# Designing a minibinder against a PASTA domain-containing protein

The target is a PASTA domain-containing protein from Pseudonocardiaceae.

Target sequence: MKTPELVLVPALVGLPAAQAHEVAMAARVVAVDPDPDTPPTVEGTVTAQQPGPGTRVPAGEAVTIWVEPDSGGGGGGGGGNMPRVEPDKPLDGAGAN

Starting binder sequence: SLAEIRRRRRRGQIFPLVYVRTRRRLGPRISPRTQEIAFDISLRVVNELRARGLLMGLTDRDVRRLAREVAREVRRAAAQ

Predicted starting complex, target first:
């Protein structure tokens, strides 16, 4: 009557992606990929979410999750190579030519 | 097989696909009540398909069709 049920966004970061989708559904929210045109990712670990855990939202609200794609090779040490070589936006190696 | 792995992956994610497409068909600004109805109907429909073993083999076209049907039911329920 007044307002629909408000629910708390669960903590999804650190979960396997498949589990994150199930945890979200149980909390009455929906985990979604940032690009709605891609199929949801079920392999990998959730590395970020928006909104954060503990946020009060209406039931059915979408919670965007970012998933690190390579769970098989990258779970414990996947970032072993230099993705963070530069805080710079692009890999500057392609800069001038 | 890789095809079987992809089918299992798709099966585990059918609810978000149906729900997001349903929300898109309902419009950019739906009331919180309509959103809750959309969530509940989408989840019920997907759970019914899961219980009958009908989630395997759903195509993208099938998902779009489901979302269209669910959106119709949501509008009907929201209108009373």
């Amino acid at each position: 009557m007044k307002t629909p049920e408000l629910v708390l966004v669960p903590a999804l970061v650190g979960l396997p992606a498949a589990q994150a989708h199930e945890v979200a559904m149980a909390a009455r929210v929906v985990a979604v990929d940032p690009d709605p045109d891609t199929p949801p990712t079920v392999e990998g670990t959730v590395t970020a979410q928006q909104p954060g855990p503990g946020t009060r939202v209406p039931a059915g609200e979408a919670v965007t999750i970012w998933v690190e794609p390579d769970s098989g090779g990258g779970g414990g040490g996947g970032g072993g190579n230099m993705p963070r070589v530069e805080p710079d936006k692009p890999l500057d190696g392609a800069g001038a030519n | 097989s890789l095809a079987e792995i992809r089918r299992r992956r798709r099966r585990g994610q059918i609810f978000p696909l149906v729900y997001v497409r349903t929300r898109r068909r309902l419009g950019p600004r739906i009331s919180p009540r309509t959103q809750e109805i959309a969530f509940d109907i989408s989840l019920r429909v997907v759970n019914e398909l899961r219980a009958r073993g009908l989630l395997m083999g759903l195509t993208d076209r099938d998902v779009r069709r489901l979302a269209r049907e669910v959106a119709r039911e949501v509008r009907r329920a929201a209108a009373q």

All structures and changes in binding described here are computed predictions, not measurements.

## Helix 1 and the surface around target Pro40

Variant 1 changes binder Arg9 to Ser and Pro16 to Arg. Arg9 rests against target Val42, while Pro16 only grazes target His21, Val30, Ala31 and Pro40. The predicted result is improved binding, and this variant becomes the parent sequence. In a shifted pose, Ser9 meets target Ala18, and Arg16 lies against target Val30 and Pro40 while forming a salt bridge with Asp33. The new charge pair may help, but neither substitution is tested alone.

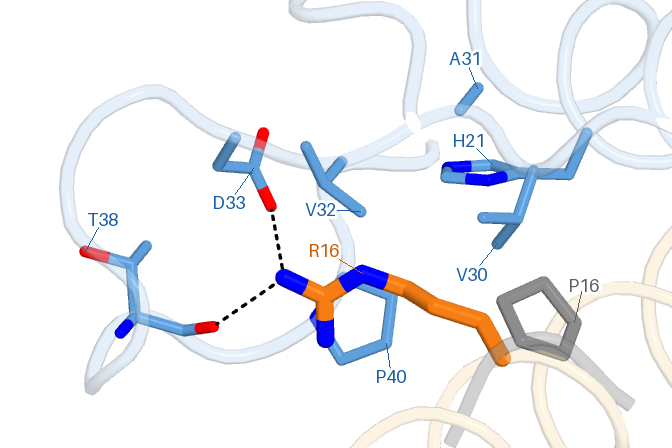
Pro16 to Arg near target Val30, Asp33 and Pro40, with the old binder laid onto the new pose, the old side chain gray, the new one orange and target residues blue. Each close-up shows one of several predicted models, with close polar atoms joined by dashes; only those that persist from model to model count as bonds in the text.

Variant 2 changes binder Arg6, which has no steady target contact, to Met. The prediction places it level with the parent sequence, which is kept. Met6 merely brushes target Glu43, probably burying too little surface to matter.

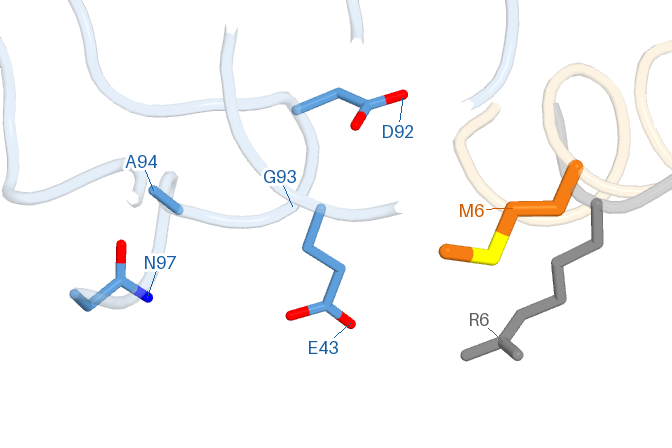
Arg6 to Met, with target Glu43, Asp92 and Asn97.

## Helix 2 and target Arg28

Variant 3 changes binder Arg10 to Ile and Glu36 to Tyr. Arg10 has no stable partner on the target. Glu36 forms a salt bridge with target Arg28, touches Pro4 and Ala59, and hydrogen-bonds to the backbone of the like-charged Glu5. In silico, the pair should sharply lower affinity, and it is discarded. No reliable pose emerges, so contacts cannot explain the loss or assign it to either substitution.

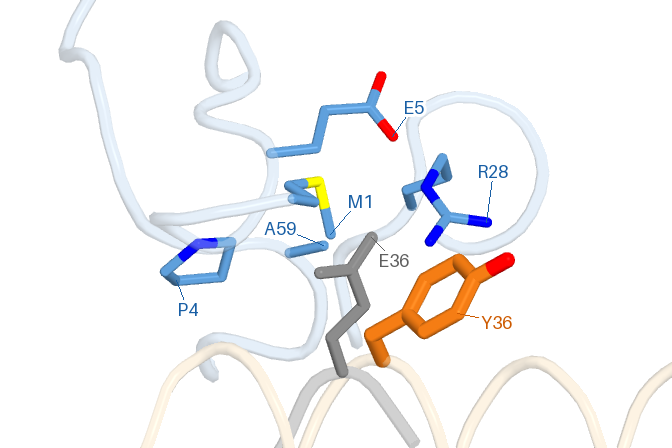
Glu36 to Tyr, laid onto the parent pose beside target Pro4, Glu5, Arg28 and Ala59.

Variant 4 changes the same Glu36 to Leu, and binder Phe39 to Gly. Phe39 lies against target Met25, Arg28, Val29 and Gly60. The computed verdict is much poorer binding, and the parent sequence stands. Again the binder cannot be placed with confidence. Glycine removes a large packing surface and tends to destabilize helices, a plausible cause, although Leu36 may contribute.

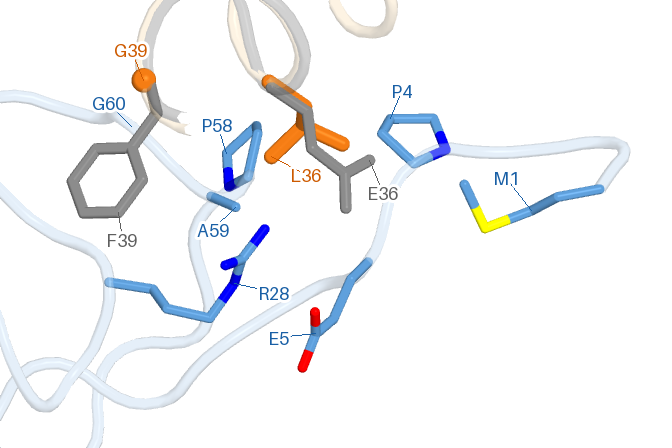
Glu36 to Leu and Phe39 to Gly, laid onto the parent pose near target Glu5, Arg28, Ala59 and Gly60.

## Helix 1 along the target helix and the Asp37 loop

Variant 5 changes binder Arg6 to Gly, Gly12 to Asn and Leu43 to Phe. Arg6 makes no lasting contact, the Gly12 backbone hydrogen-bonds to target Glu22, and Leu43 touches target Met25. Modelling ranks the variant below the parent sequence, so it is dropped. Asn12 meets target Glu22 and Met25, and Phe43 stays on Met25, but the pose shifts. Binder Ser9, Arg11 and Gln13 lose their contacts with target Ala18, Met25 and Val42, respectively, which may outweigh the new packing.

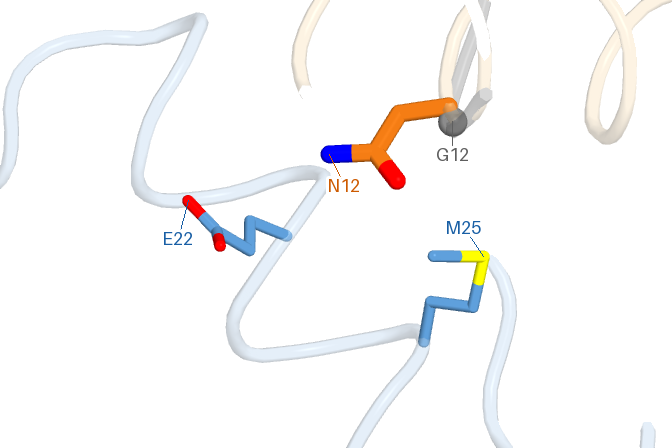
Gly12 to Asn beside target Glu22 and Met25, with the old binder laid onto the new pose.

Variant 6 changes binder Gly12 to Leu, Gln13 to Glu and Arg16 back to Pro. Gly12 bonds through its backbone to target Glu22, Gln13 touches target Val42, and Arg16 engages target Val30, Asp33 and Pro40. In silico, these substitutions should raise affinity, and all three enter the parent sequence.

Leu12 spreads across Ala18, His21 and Glu22 of the target helix, Glu13 stays on target Val42, and Pro16 meets target Pro40. The pose shifts, bringing binder Leu17, Val20 and Arg21 to target Pro39, Pro36 and Asp37, respectively. This broader fit may more than repay the lost salt bridge to Asp33, though the credit belongs to the set.

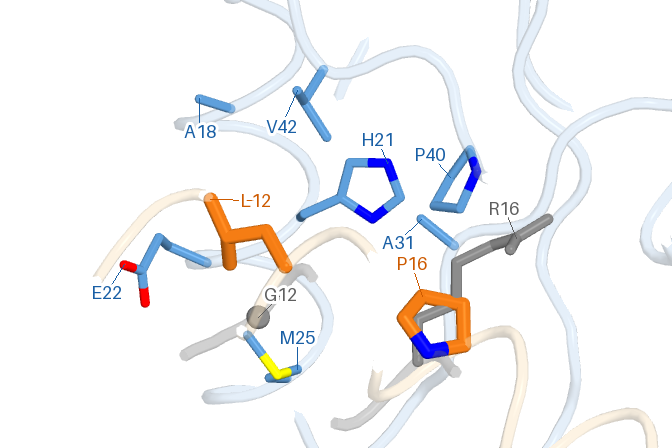
Arg16 to Pro and Gly12 to Leu, with target Ala18, His21, Glu22 and Pro40.

Variant 7 changes binder Arg24, which forms a salt bridge with target Asp37, to Tyr. The predicted result is poorer binding, so Arg24 stays. Tyr24 finds no steady partner, and binder Arg11 slips off target Met25. The likely cost is the charge pair, which a neutral ring cannot replace.

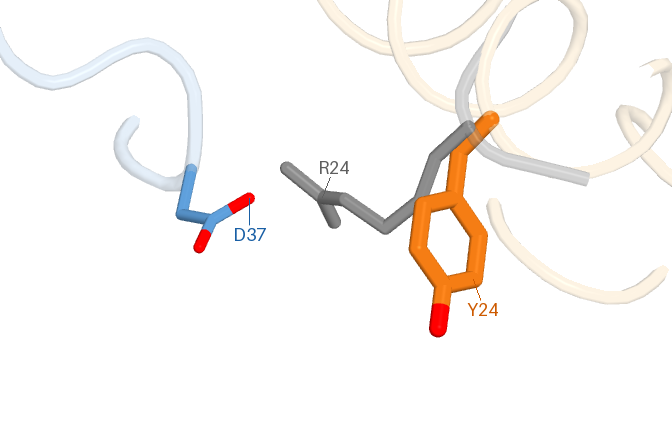
Arg24 to Tyr, with target Asp37.

Variant 8 changes binder Arg11, which leans on target Met25, to Tyr. The calculation places it above the parent sequence, and Tyr11 is carried forward. Tyrosine touches the same methionine, so no new partner explains the gain. An aromatic face probably suits that nonpolar, sulfur-containing side chain better than a flexible, charged arginine does.

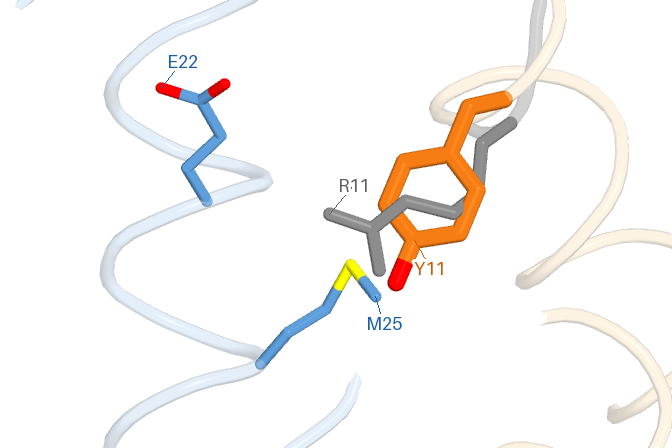
Arg11 to Tyr, with target Glu22 and Met25.

Variant 9 changes binder Arg8, a salt-bridge partner of target Glu22, to Asn. In silico, this should leave affinity about the same, and Arg8 is retained. Asn8 hydrogen-bonds to Glu22, suggesting that a neutral polar partner can stand in for the charge here.

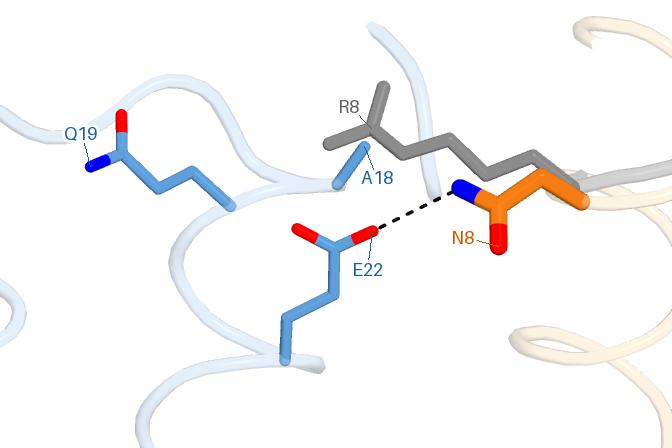
Arg8 to Asn, with target Ala18, Gln19 and Glu22.

## The patch around target Arg28 and Val30

Variant 10 changes binder Phe15 to Tyr, Arg33 to Tyr and Asp40 to Glu. Phe15 covers target Met25 and Val30, Arg33 grazes target Pro4, and Asp40 pairs with target Arg28. The computed verdict is weaker binding, and none is kept. Tyr15 and Glu40 preserve the earlier contacts and Tyr33 remains peripheral, while binder Leu12 loses target His21 and Leu17 gains target Thr38. These differences offer no clear explanation, although a hydroxyl at position 15 might be unwelcome on a nonpolar patch.

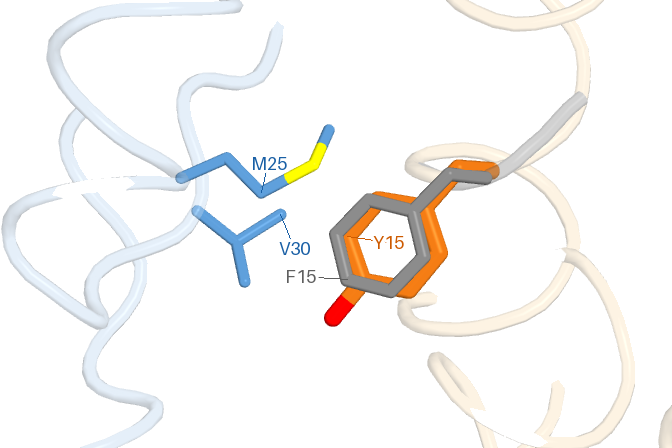
Phe15 to Tyr, with target Met25 and Val30.

Variant 11 changes binder Phe39, now seated on target Arg28, Val30 and Gly60, to Glu. Modelling puts it far below the parent sequence, and Phe39 stays. No dependable pose is found. Although glutamate could in principle pair with Arg28, the site appears to need a broad nonpolar face, consistent with the earlier variant carrying Gly39.

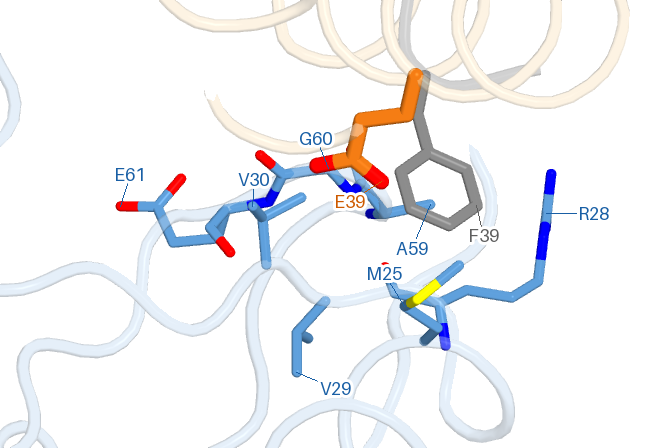
Phe39 to Glu, laid onto the parent pose among target Met25, Arg28, Val30 and Gly60.

Variant 12 changes binder Glu36 to Gln. Glu36 pairs with target Arg28 and touches Ala59, but sits near the negative charge of target Glu5. In silico, affinity should be essentially unaltered, and the parent sequence is kept. Gln36 rests against Glu5 and Ala59 without the salt bridge. Removing the charge gives up both an attraction and a repulsion, which may roughly cancel.

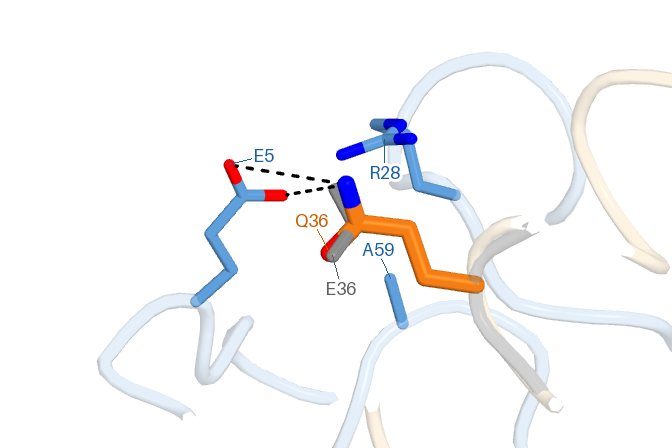
Glu36 to Gln near target Glu5, Arg28 and Ala59, with the old binder laid onto the new pose.

Variant 13 changes binder Arg8 to Met and Phe39 to Tyr. Arg8 pairs with target Glu22, and Phe39 covers target Arg28, Val30 and Gly60. The predicted result is poorer binding, so both are set aside. Met8 scarcely reaches Glu22, while Tyr39 keeps the ring contacts and adds a hydrogen bond to the backbone of target Met25. Either the lost polar interaction or the cost of burying a hydroxyl could be responsible.

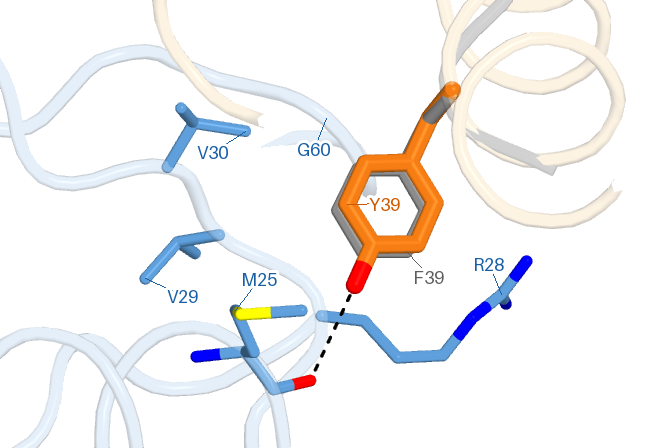
Phe39 to Tyr, with target Met25, Arg28, Val30 and Gly60.

## Contacts at target Pro4, Pro58 and Asp37

Variant 14 changes binder Pro32, which sits against target Pro4 and Pro58, to Val. The calculation ranks it level with the parent sequence, which stands. Val32 touches both prolines, so another small nonpolar residue seems adequate, even though binder Gln35 loses its hydrogen bond to the Pro58 backbone.

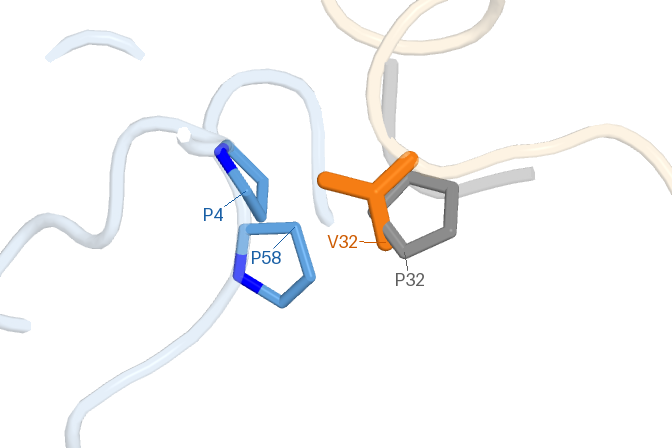
Pro32 to Val, with target Pro4 and Pro58.

Variant 15 changes binder Arg21, which hydrogen-bonds to the backbone of target Asp37, to Asp. In silico, this should make little difference to affinity, and Arg21 remains. Asp21 has no steady contact, and binder Val20 leaves target Pro36. These loop contacts apparently contribute less than the salt bridge from binder Arg24.

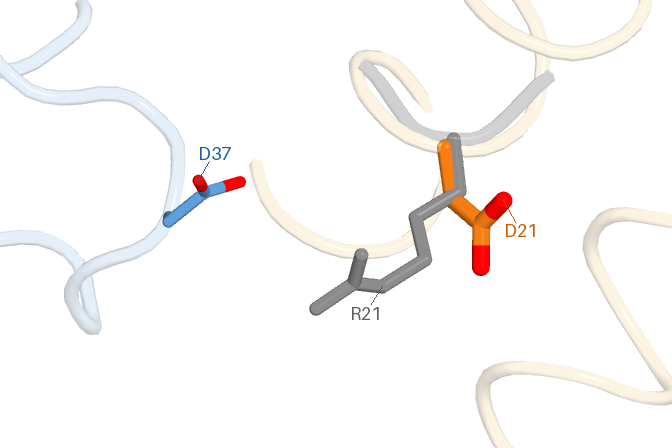
Arg21 to Asp, with target Asp37.

Variant 16 changes binder Pro32, the neighbor of target Pro4 and Pro58, to Glu. The computed verdict is much the same binding, and Pro32 is kept. Glu32 meets the same prolines, presumably through its methylene groups, suggesting a position tolerant of varied chemistry.

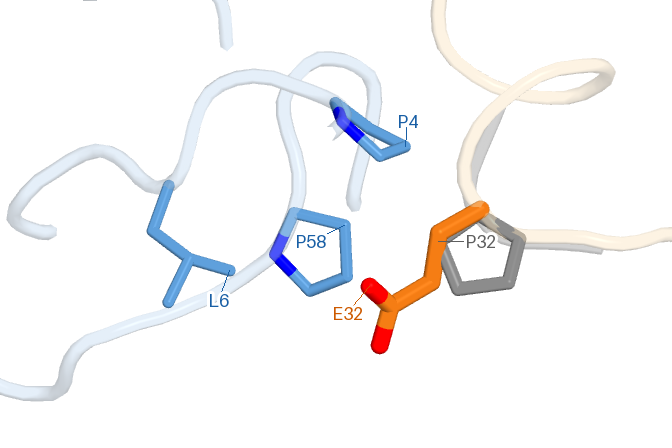
Pro32 to Glu, with target Pro4, Leu6 and Pro58.

## The interface as a whole

The best design is variant 8, which has a confidently modelled interface and is predicted to bind far better than the starting sequence. It carries Arg9 to Ser, Arg11 to Tyr, Gly12 to Leu and Gln13 to Glu.

Final binder sequence: SLAEIRRRSRYLEIFPLVYVRTRRRLGPRISPRTQEIAFDISLRVVNELRARGLLMGLTDRDVRRLAREVAREVRRAAAQ

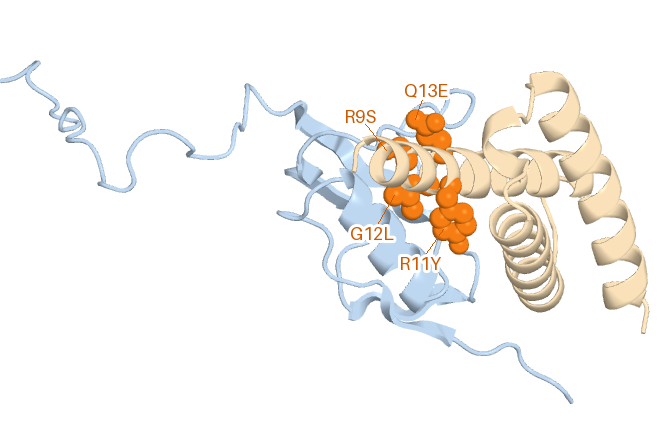
The final complex, with the target pale blue, the binder pale orange and side chains that differ from the start as orange spheres.

On binder helix 1, the predictions favor a largely nonpolar face. Tyr11 covers target Met25, Phe15 spans target Met25 and Val30, and Tyr19, never varied, meets target Val30 and Gly60. Leu12 against the target helix is favored together with Glu13 and Pro16. Flanking this face, target Asp37 appears to want a positive charge at binder position 24, while target Glu22 accepts either arginine or asparagine at position 8.

On binder helix 2, the predictions most strongly favor phenylalanine at position 39. Around it, Gln35 hydrogen-bonds to target Glu61 and the nearby backbone, and Glu36 and Asp40 pair with target Arg28, although glutamine serves about as well at 36. Binder positions 6, 21 and 32 tolerate the single substitutions tried.

The clearest things to avoid are an acidic residue in place of Phe39 and the loss of the Arg24 salt bridge. Glycine at 39, tyrosine at 15 or 39, and leucine or tyrosine at 36 also warrant caution, though their predicted losses come only in combination with other substitutions.